The binder covers a patch of a GIY-YIG nuclease family protein from Nitrososphaerota where a helix runs beside a short, tyrosine-bearing loop. The helix presents a methionine and threonines among lysines and glutamines, and the binder, a 90-residue minibinder, lays its β-strands across them. All structures and binding outcomes here are computer predictions, not measurements.

Target sequence: MDYGKLCSELLESNDKIRYVGVYNSYSGDVYEKMQGGIQRHFDKDQTKKSMTQAIMRWKTRKQFSAEIGEPEYAMTRYEKVNRITMACGKDGLLMFSTEIEVHLCDIIDDVIKVVKQYVVQDEGDDGSRNIRS

Starting binder: NFKNMKIEIENYGLVVPATIKVDGYEINILFESKKDGTITVIAAIFDLRENDKSRAHKRYKIKAKGLSDEEFEKLALEIVAKYLPKVKAQ

This is the structural model for those sequences.
């Protein structure tokens, strides 16, 4: 999956999205992009640690999956931004933030649609999975 | 064993995160139990003295199920013992 292209497409789709990051738990790779005109605040290594810890927290939500299904996204509303996390393929976590005063459910639905398109393209091969270390 | 090690482990059933701080490093470990009787292990090592620079990222499986909290702690210590010296030798 091309995470760089995914981040760019999401930011281009909505100017109310401030930041998009994707972390791959298998490779440890991080891809991130800020909305145009917004300054980056974190260096690459601090972002990688933050995202590593975020995917670990995300996975703890699976403890109830047998009863209520797999988690689809999580949202935290801060005073100044909304922050949303969701699965991005098998090993990926996508995190994005928005302006506070938005129709958040619509943005989340749009982001999910884009992410699913990238996941489907990435899994378009036959039923066999080739796992790379 | 490493002196002045701080270890936190929390068992959520299917997933067990662990955080170890030792010798200026932070090791974050996730144990995830799978239905096939394996545990997926993800371990990441960060250098706290170098602005959290990533030094290692490991993923593998072990054949185990039904581990106690004490057994998870032992595994976490074994992971630190295996990988931290290699990171320090870089």
């Amino acid at each position: 999956m091309d995470y760089g292209k995914l981040c760019s497409e999401l930011l281009e789709s909505n100017d109310k999205i401030r930041y998009v990051g994707v972390y791959n738990s298998y490779s440890g790779d991080v891809y991130e992009k800020m909305q145009g005109g917004i300054q980056r605040h974190f260096d690459k290594d601090q972002t990688k640690k933050s995202m590593t810890q975020a995917i670990m927290r995300w996975k703890t939500r699976k403890q109830f999956s047998a009863e209520i299904g797999e988690p689809e996204y999580a949202m935290t509303r801060y005073e100044k931004v909304n922050r949303i996390t969701m699965a991005c393929g098998k090993d990926g976590l996508l995190m994005f933030s928005t302006e506070i005063e938005v129709h958040l459910c619509d943005i989340i639905d749009d982001v999910i649609k884009v992410v699913k398109q990238y996941v489907v393209q990435d899994e378009g091969d036959d039923g066999s999975r080739n796992i790379r270390s | 064993n490493f002196k002045n090690m701080k270890i936190e482990i929390e068992n959520y059933g299917l997933v067990v995160p662990a955080t170890i701080k030792v010798d200026g490093y932070e090791i974050n470990i996730l144990f995830e139990s799978k239905k096939d009787g394996t545990i997926t292990v993800i371990a990441a090592i960060f250098d706290l003295r170098e602005n959290d620079k990533s030094r290692a990222h490991k993923r593998y499986k072990i054949k185990a199920k039904g581990l106690s909290d004490e057994e998870f702690e032992k595994l976490a210590l074994e992971i630190v013992a295996k990988y931290l010296p290699k990171v320090k030798a870089q």

Every mutation is in the binder, and each mutant is compared with the current lead, initially the starting design.

## Mutant 1: Positions 26, 28, 46 and 57

What do E26->D, N28->D, F46->N and H57->R do together?

Result: Predicted affinity falls sharply, and no reliable bound structure emerges. Originally, E26 forms a salt bridge with target K49, N28 hydrogen-bonds to target Q53, F46 rests against target K49 and T52, and H57 bonds to the target's S25 backbone. Disturbing any of these could contribute.

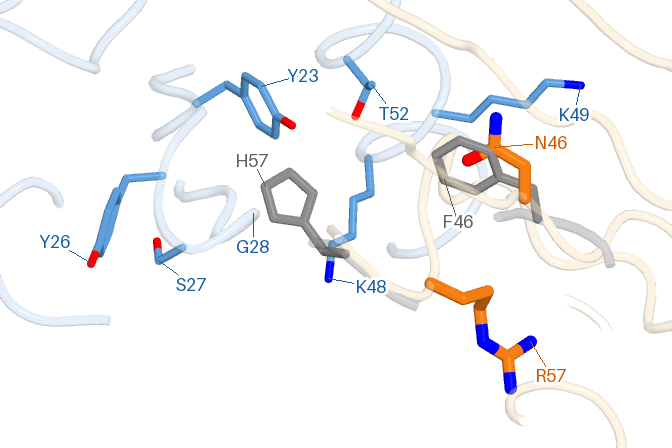
H57->R and F46->N overlaid on the earlier pose near target Y26, G28, K49 and T52, with old side chains gray, new ones orange and target residues blue. Dashes in these pictures mark polar contacts in a single prediction; the text goes by what most predictions agree on, which may be fewer bonds.

## Mutant 2: Positions 17, 28, 52 and 59

How about P17->I, N28->F, D52->N and R59->S?

Result: Predicted affinity rises, making this the current lead. I17 reaches target M56, while F28 gives up a hydrogen bond to lie across target K49, T52, Q53 and M56. N52 and S59 trade salt bridges for hydrogen bonds, to target K49 and the target's Y26 backbone respectively. Burying more of the helix plausibly helps, though no mutation can be credited alone.

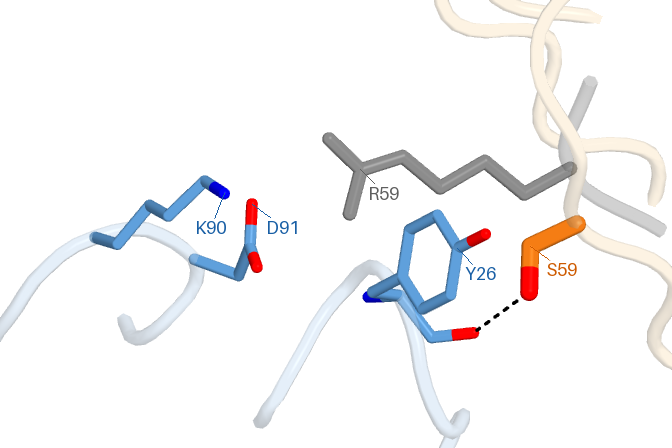
R59->S with target Y26, K90 and D91.

## Mutant 3: Positions 34 and 54

What happens when K34->E and S54->R redistribute charge?

Result: Predicted affinity rises, and both mutations join the current lead. K34 has no lasting partner, whereas E34 forms a salt bridge with target K90. R54 exchanges serine's backbone bond to target D45 for a hydrogen bond to the target's G28 backbone. The gains apparently outweigh placing arginine near the target's positive K48.

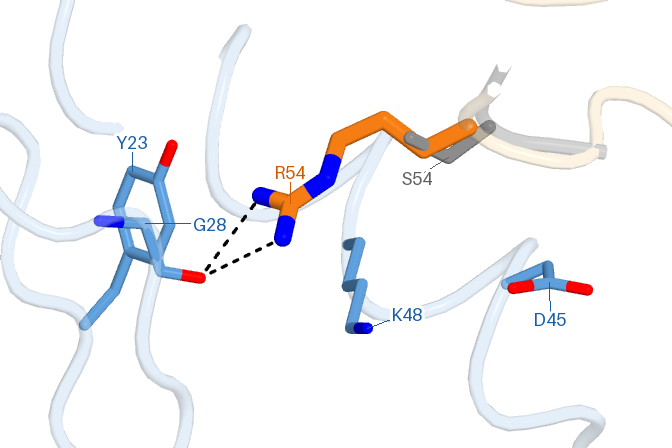
S54->R among target Y23, G28, D45 and K48.

## Mutant 4: Positions 46 and 59

Does it matter if F46->Y adds a hydroxyl and S59->V removes one?

Result: Predicted affinity falls. Y46 hydrogen-bonds to target T52 but loses phenylalanine's snug fit against target K48 and T52. V59 still touches target Y26, but without serine's bond to its backbone. Either loss could be responsible.

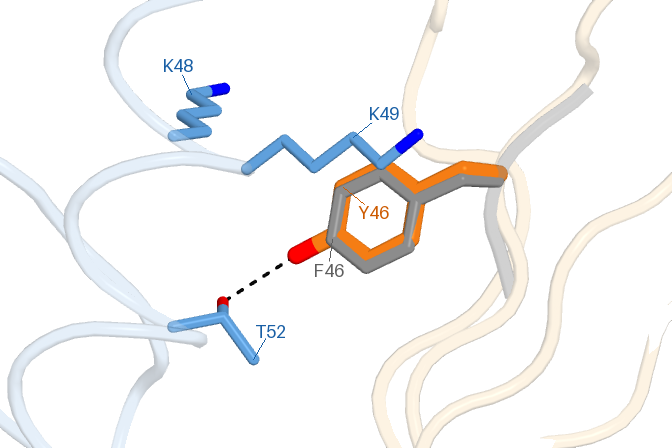
F46->Y beside target K48, K49 and T52.

## Mutant 5: Positions 28 and 34

How does the binder respond to F28->Q and E34->Y?

Result: The pair lowers predicted affinity. Of the phenylalanine's broad contact with the helix, Q28 keeps only target M56. Uncharged Y34 loses the salt bridge to target K90 and finds no steady replacement.

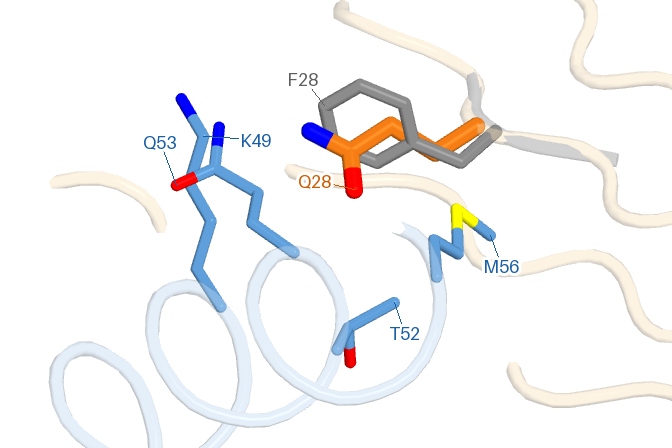
F28->Q facing target K49, T52, Q53 and M56.

## Mutant 6: Positions 12 and 57

What follows from Y12->N and H57->Y?

Result: There is a fall in predicted affinity. N12 stays with target Q63 but leaves target T60. Y57 adds a hydrogen bond to target Y23, yet elsewhere the salt bridges to target K62 and K90 disappear. The local gain may come at the expense of the wider fit.

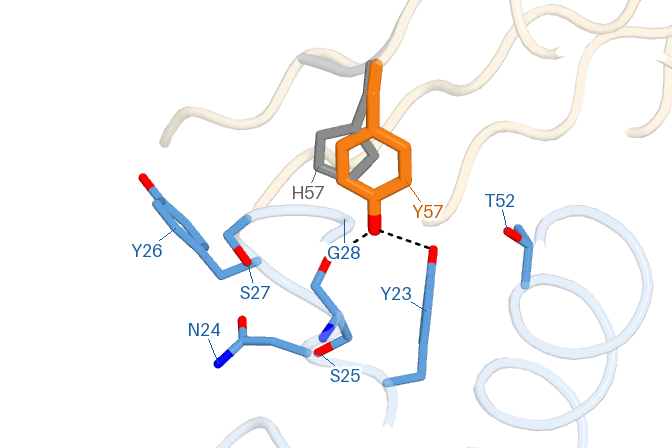
H57->Y alongside target Y23 through G28 and T52.

## Mutant 7: Positions 12 and 52

What if Y12->T shrinks one side chain while N52->W enlarges another?

Result: Predicted affinity falls steeply. T12 keeps the same target neighbours, T60 and Q63, and W52 still touches target K49 but loses the hydrogen bond to it. These modest changes do not explain so large a drop.

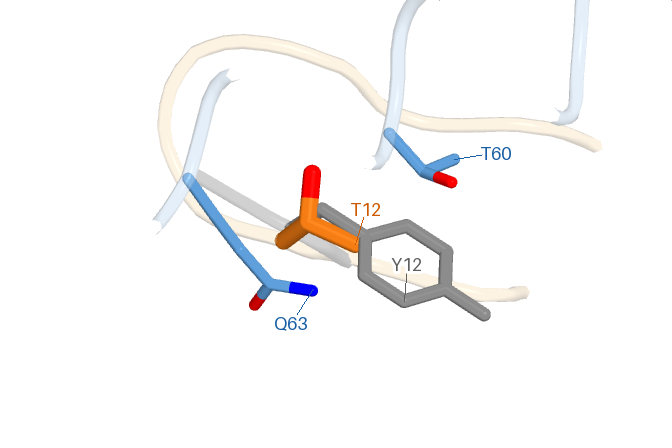
Y12->T near target T60 and Q63.

## Mutant 8: Positions 15, 17, 57 and 60

How do the fairly conservative V15->I, I17->L, H57->Y and Y60->F fare?

Result: They bring a large fall in predicted affinity. I15 adds contact with target T60, and L17 moves there from target M56. Y57 again reaches target Y23, F60 loses a glancing contact with target Y26, and the binder's F46 and R54 no longer lean on target K48. Several small shifts may add up.

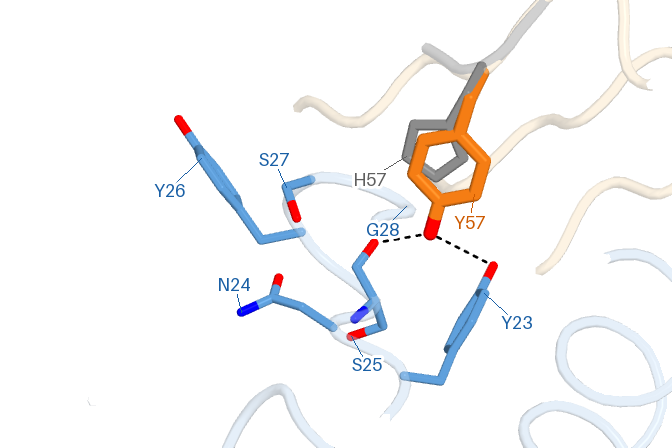
H57->Y against target Y23 through G28.

## Mutant 9: Positions 15 and 57

What is the effect of V15->W with H57->N?

Result: Predicted affinity falls a long way. W15 extends beyond target K59 to K62 and Q63, while the binder's E32 loses its salt bridge to that same K62, perhaps through crowding. N57 gains hydrogen bonds but covers less of the target loop than the histidine ring does.

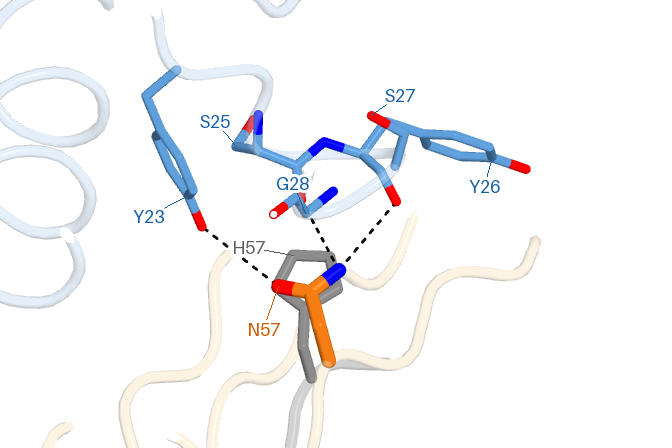
H57->N with target Y23 and S25 through G28.

## Mutant 10: Positions 12, 17, 54 and 60

Where do Y12->N, I17->L, R54->L and Y60->F take the design?

Result: Predicted affinity falls heavily, and the binder cannot be placed with confidence. Leucine's side chain cannot reproduce the R54 hydrogen bond to target G28. However, each of the other mutations has already appeared in an unfavourable combination, so the cause stays open.

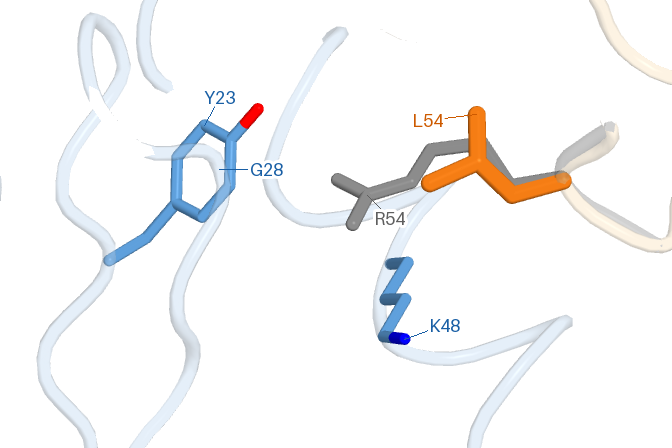
R54->L overlaid on the earlier pose near target Y23, G28 and K48.

## Mutant 11: Positions 53 and 61

What comes of replacing lysines through K53->H and K61->W?

Result: Predicted affinity rises, and this mutant becomes the current lead. H53 adds a hydrogen bond to its existing target neighbour, D45. W61 settles against target R132, where lysine makes no steady contact; aromatic rings often suit arginine's flat, charged end. The binder's E34 also gains a salt bridge to target R129, and its L30 regains target M56, so the benefit may be shared.

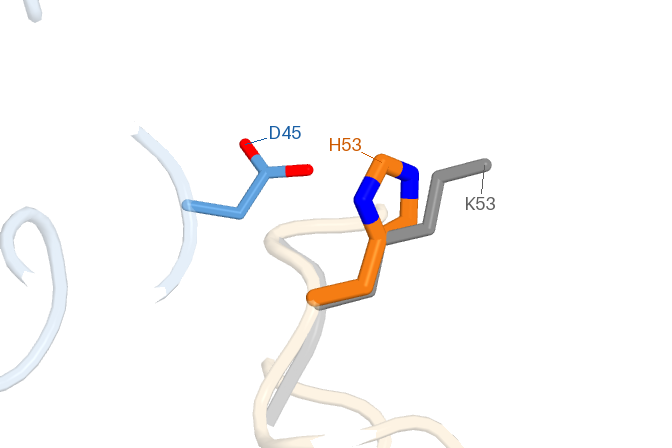
K53->H next to target D45.

## Mutant 12: Positions 26, 51, 57 and 59

How do E26->Q, N51->S, H57->W and S59->K compare?

Result: Predicted affinity falls far below the current lead's. Q26 reduces the salt bridge with target K49 to a hydrogen bond, and S51 leaves target Q46. W57 touches more surface and K59 pairs with target D91, but their bonds to the target's Y26 and G28 backbone vanish, as do the E34 bridges to target K90 and R129. The loop seems to favor precise hydrogen bonding over bulk.

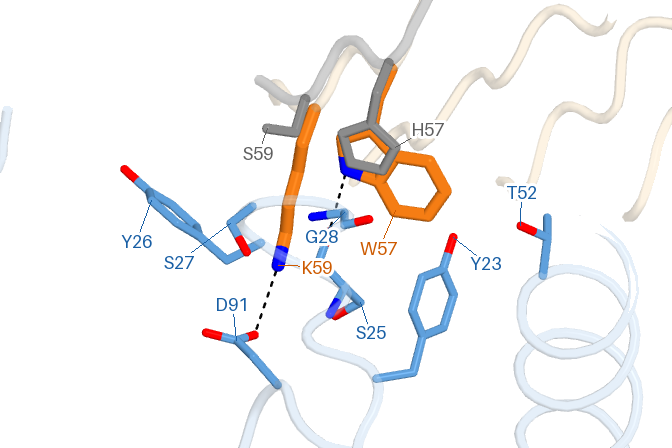
H57->W and S59->K around target Y23, S25 through G28, T52 and D91.

## Mutant 13: Positions 12, 46, 52 and 54

What about the small polar side chains of Y12->S, F46->D, N52->D and R54->T?

Result: A steep fall in predicted affinity follows, with no dependable structure to inspect. The mutations remove the rings that cover target T60, K48, K49 and T52, along with the arginine that reaches target G28. Added negative charge apparently cannot compensate, even beside lysines.

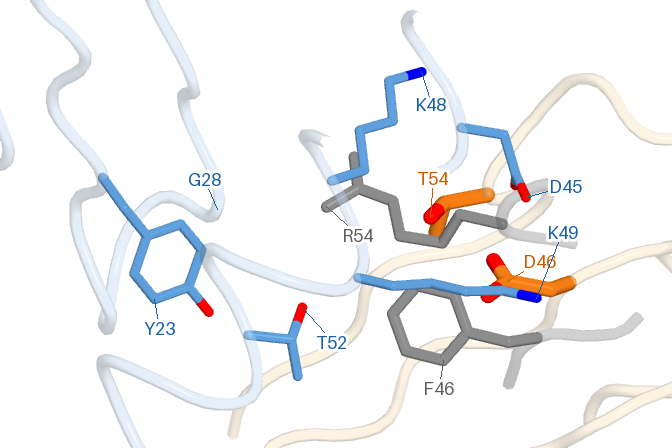
R54->T and F46->D with target G28, D45, K48, K49 and T52.

## Mutant 14: Positions 30, 36, 46 and 54

What changes with L30->W, D36->S, F46->Y and R54->E?

Result: Predicted affinity falls sharply, leaving the bound arrangement uncertain. Tryptophan may overfill leucine's place by target M56 and K59. Glutamate might complement target K48, but it cannot donate arginine's hydrogen bond to target G28. Neither explanation can be separated from the other mutations.

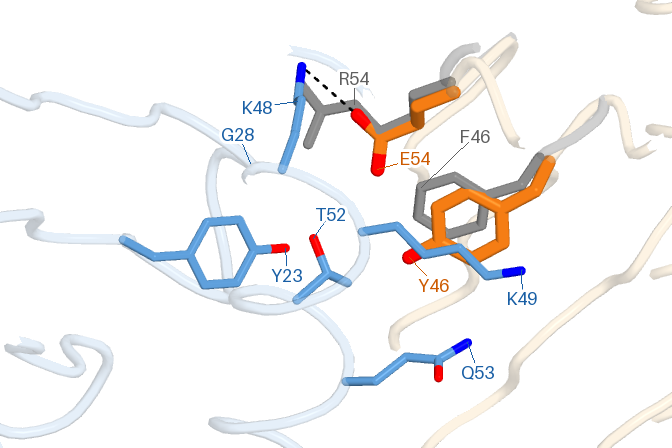
R54->E and F46->Y near target G28, K48, K49 and T52.

## Mutant 15: Positions 17, 26, 30 and 48

How does the set I17->R, E26->F, L30->I and L48->G behave?

Result: The fall in predicted affinity is large, and no convincing complex is modelled. R17 puts a charge where isoleucine meets target M56, and F26 removes the acid paired with target K49. Both make the binder more positive, which probably suits this lysine-rich helix poorly.

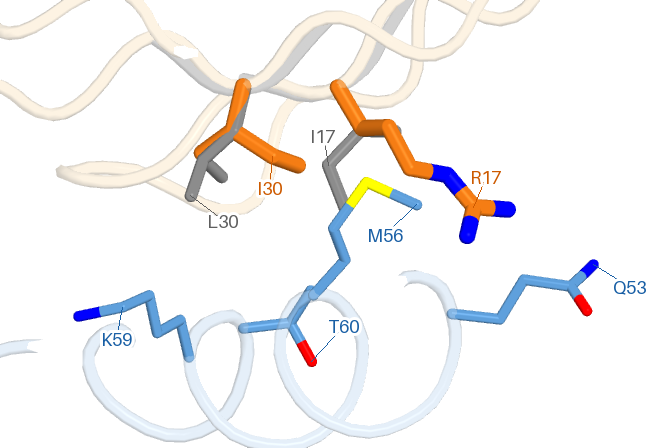
I17->R and L30->I overlaid on the earlier pose by target Q53, M56, K59 and T60.

## Mutant 16: Positions 34, 54, 61 and 86

What do E34->Q, R54->Y, W61->K and K86->E produce?

Result: Predicted affinity falls. Q34 loses salt bridges to target K90, R129 and R132, and K61 gives up tryptophan's contact with that last arginine. Y54 removes the like charge beside target K48 but also the bond to target G28. Binder position 86 has no steady target contact in either form.

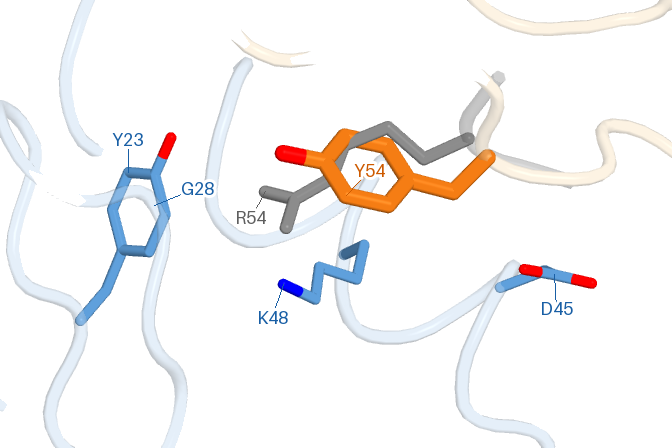
R54->Y among target Y23, G28, D45 and K48.

## What this target wants

Mutant 11 is the best design overall, with predicted affinity far above the start. It carries P17->I, N28->F, K34->E, D52->N, K53->H, S54->R, R59->S and K61->W.

Final binder: NFKNMKIEIENYGLVVIATIKVDGYEIFILFESEKDGTITVIAAIFDLRENNHRRAHKSYWIKAKGLSDEEFEKLALEIVAKYLPKVKAQ

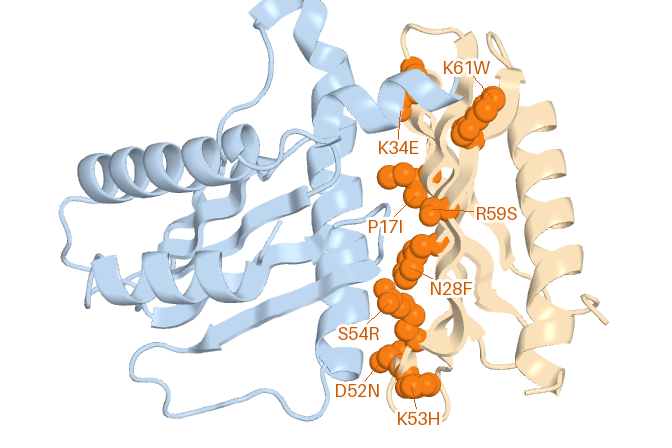
The final complex, with the target pale blue, the binder pale orange and side chains that differ from the start as orange spheres.

Because the mutations come in groups, preferences at single positions are inferences. Along the target helix, the predictions favor nonpolar cover: binder I17, F28 and L30 around target M56, binder F46 across target K48, K49 and T52, and binder V15 and Y12 by target K59 and T60. Acids flank this cover, with binder E26 pairing with target K49, E32 with target K59 and K62, and E34 with target K90, R129 and R132.

At the target's S25 to G28 stretch, the predictions favor side chains that hydrogen-bond to backbone, as binder R54, H57 and S59 do. Binder N52 and H53 add bonds to target K49 and D45, and binder W61 offers a ring to target R132.

They disfavor combinations that make the nonpolar positions polar, neutralize the acids, enlarge binder positions 15 or 30, or replace the binder's Y12, R54 or H57. A new contact seems worth little when established ones are lost along the way.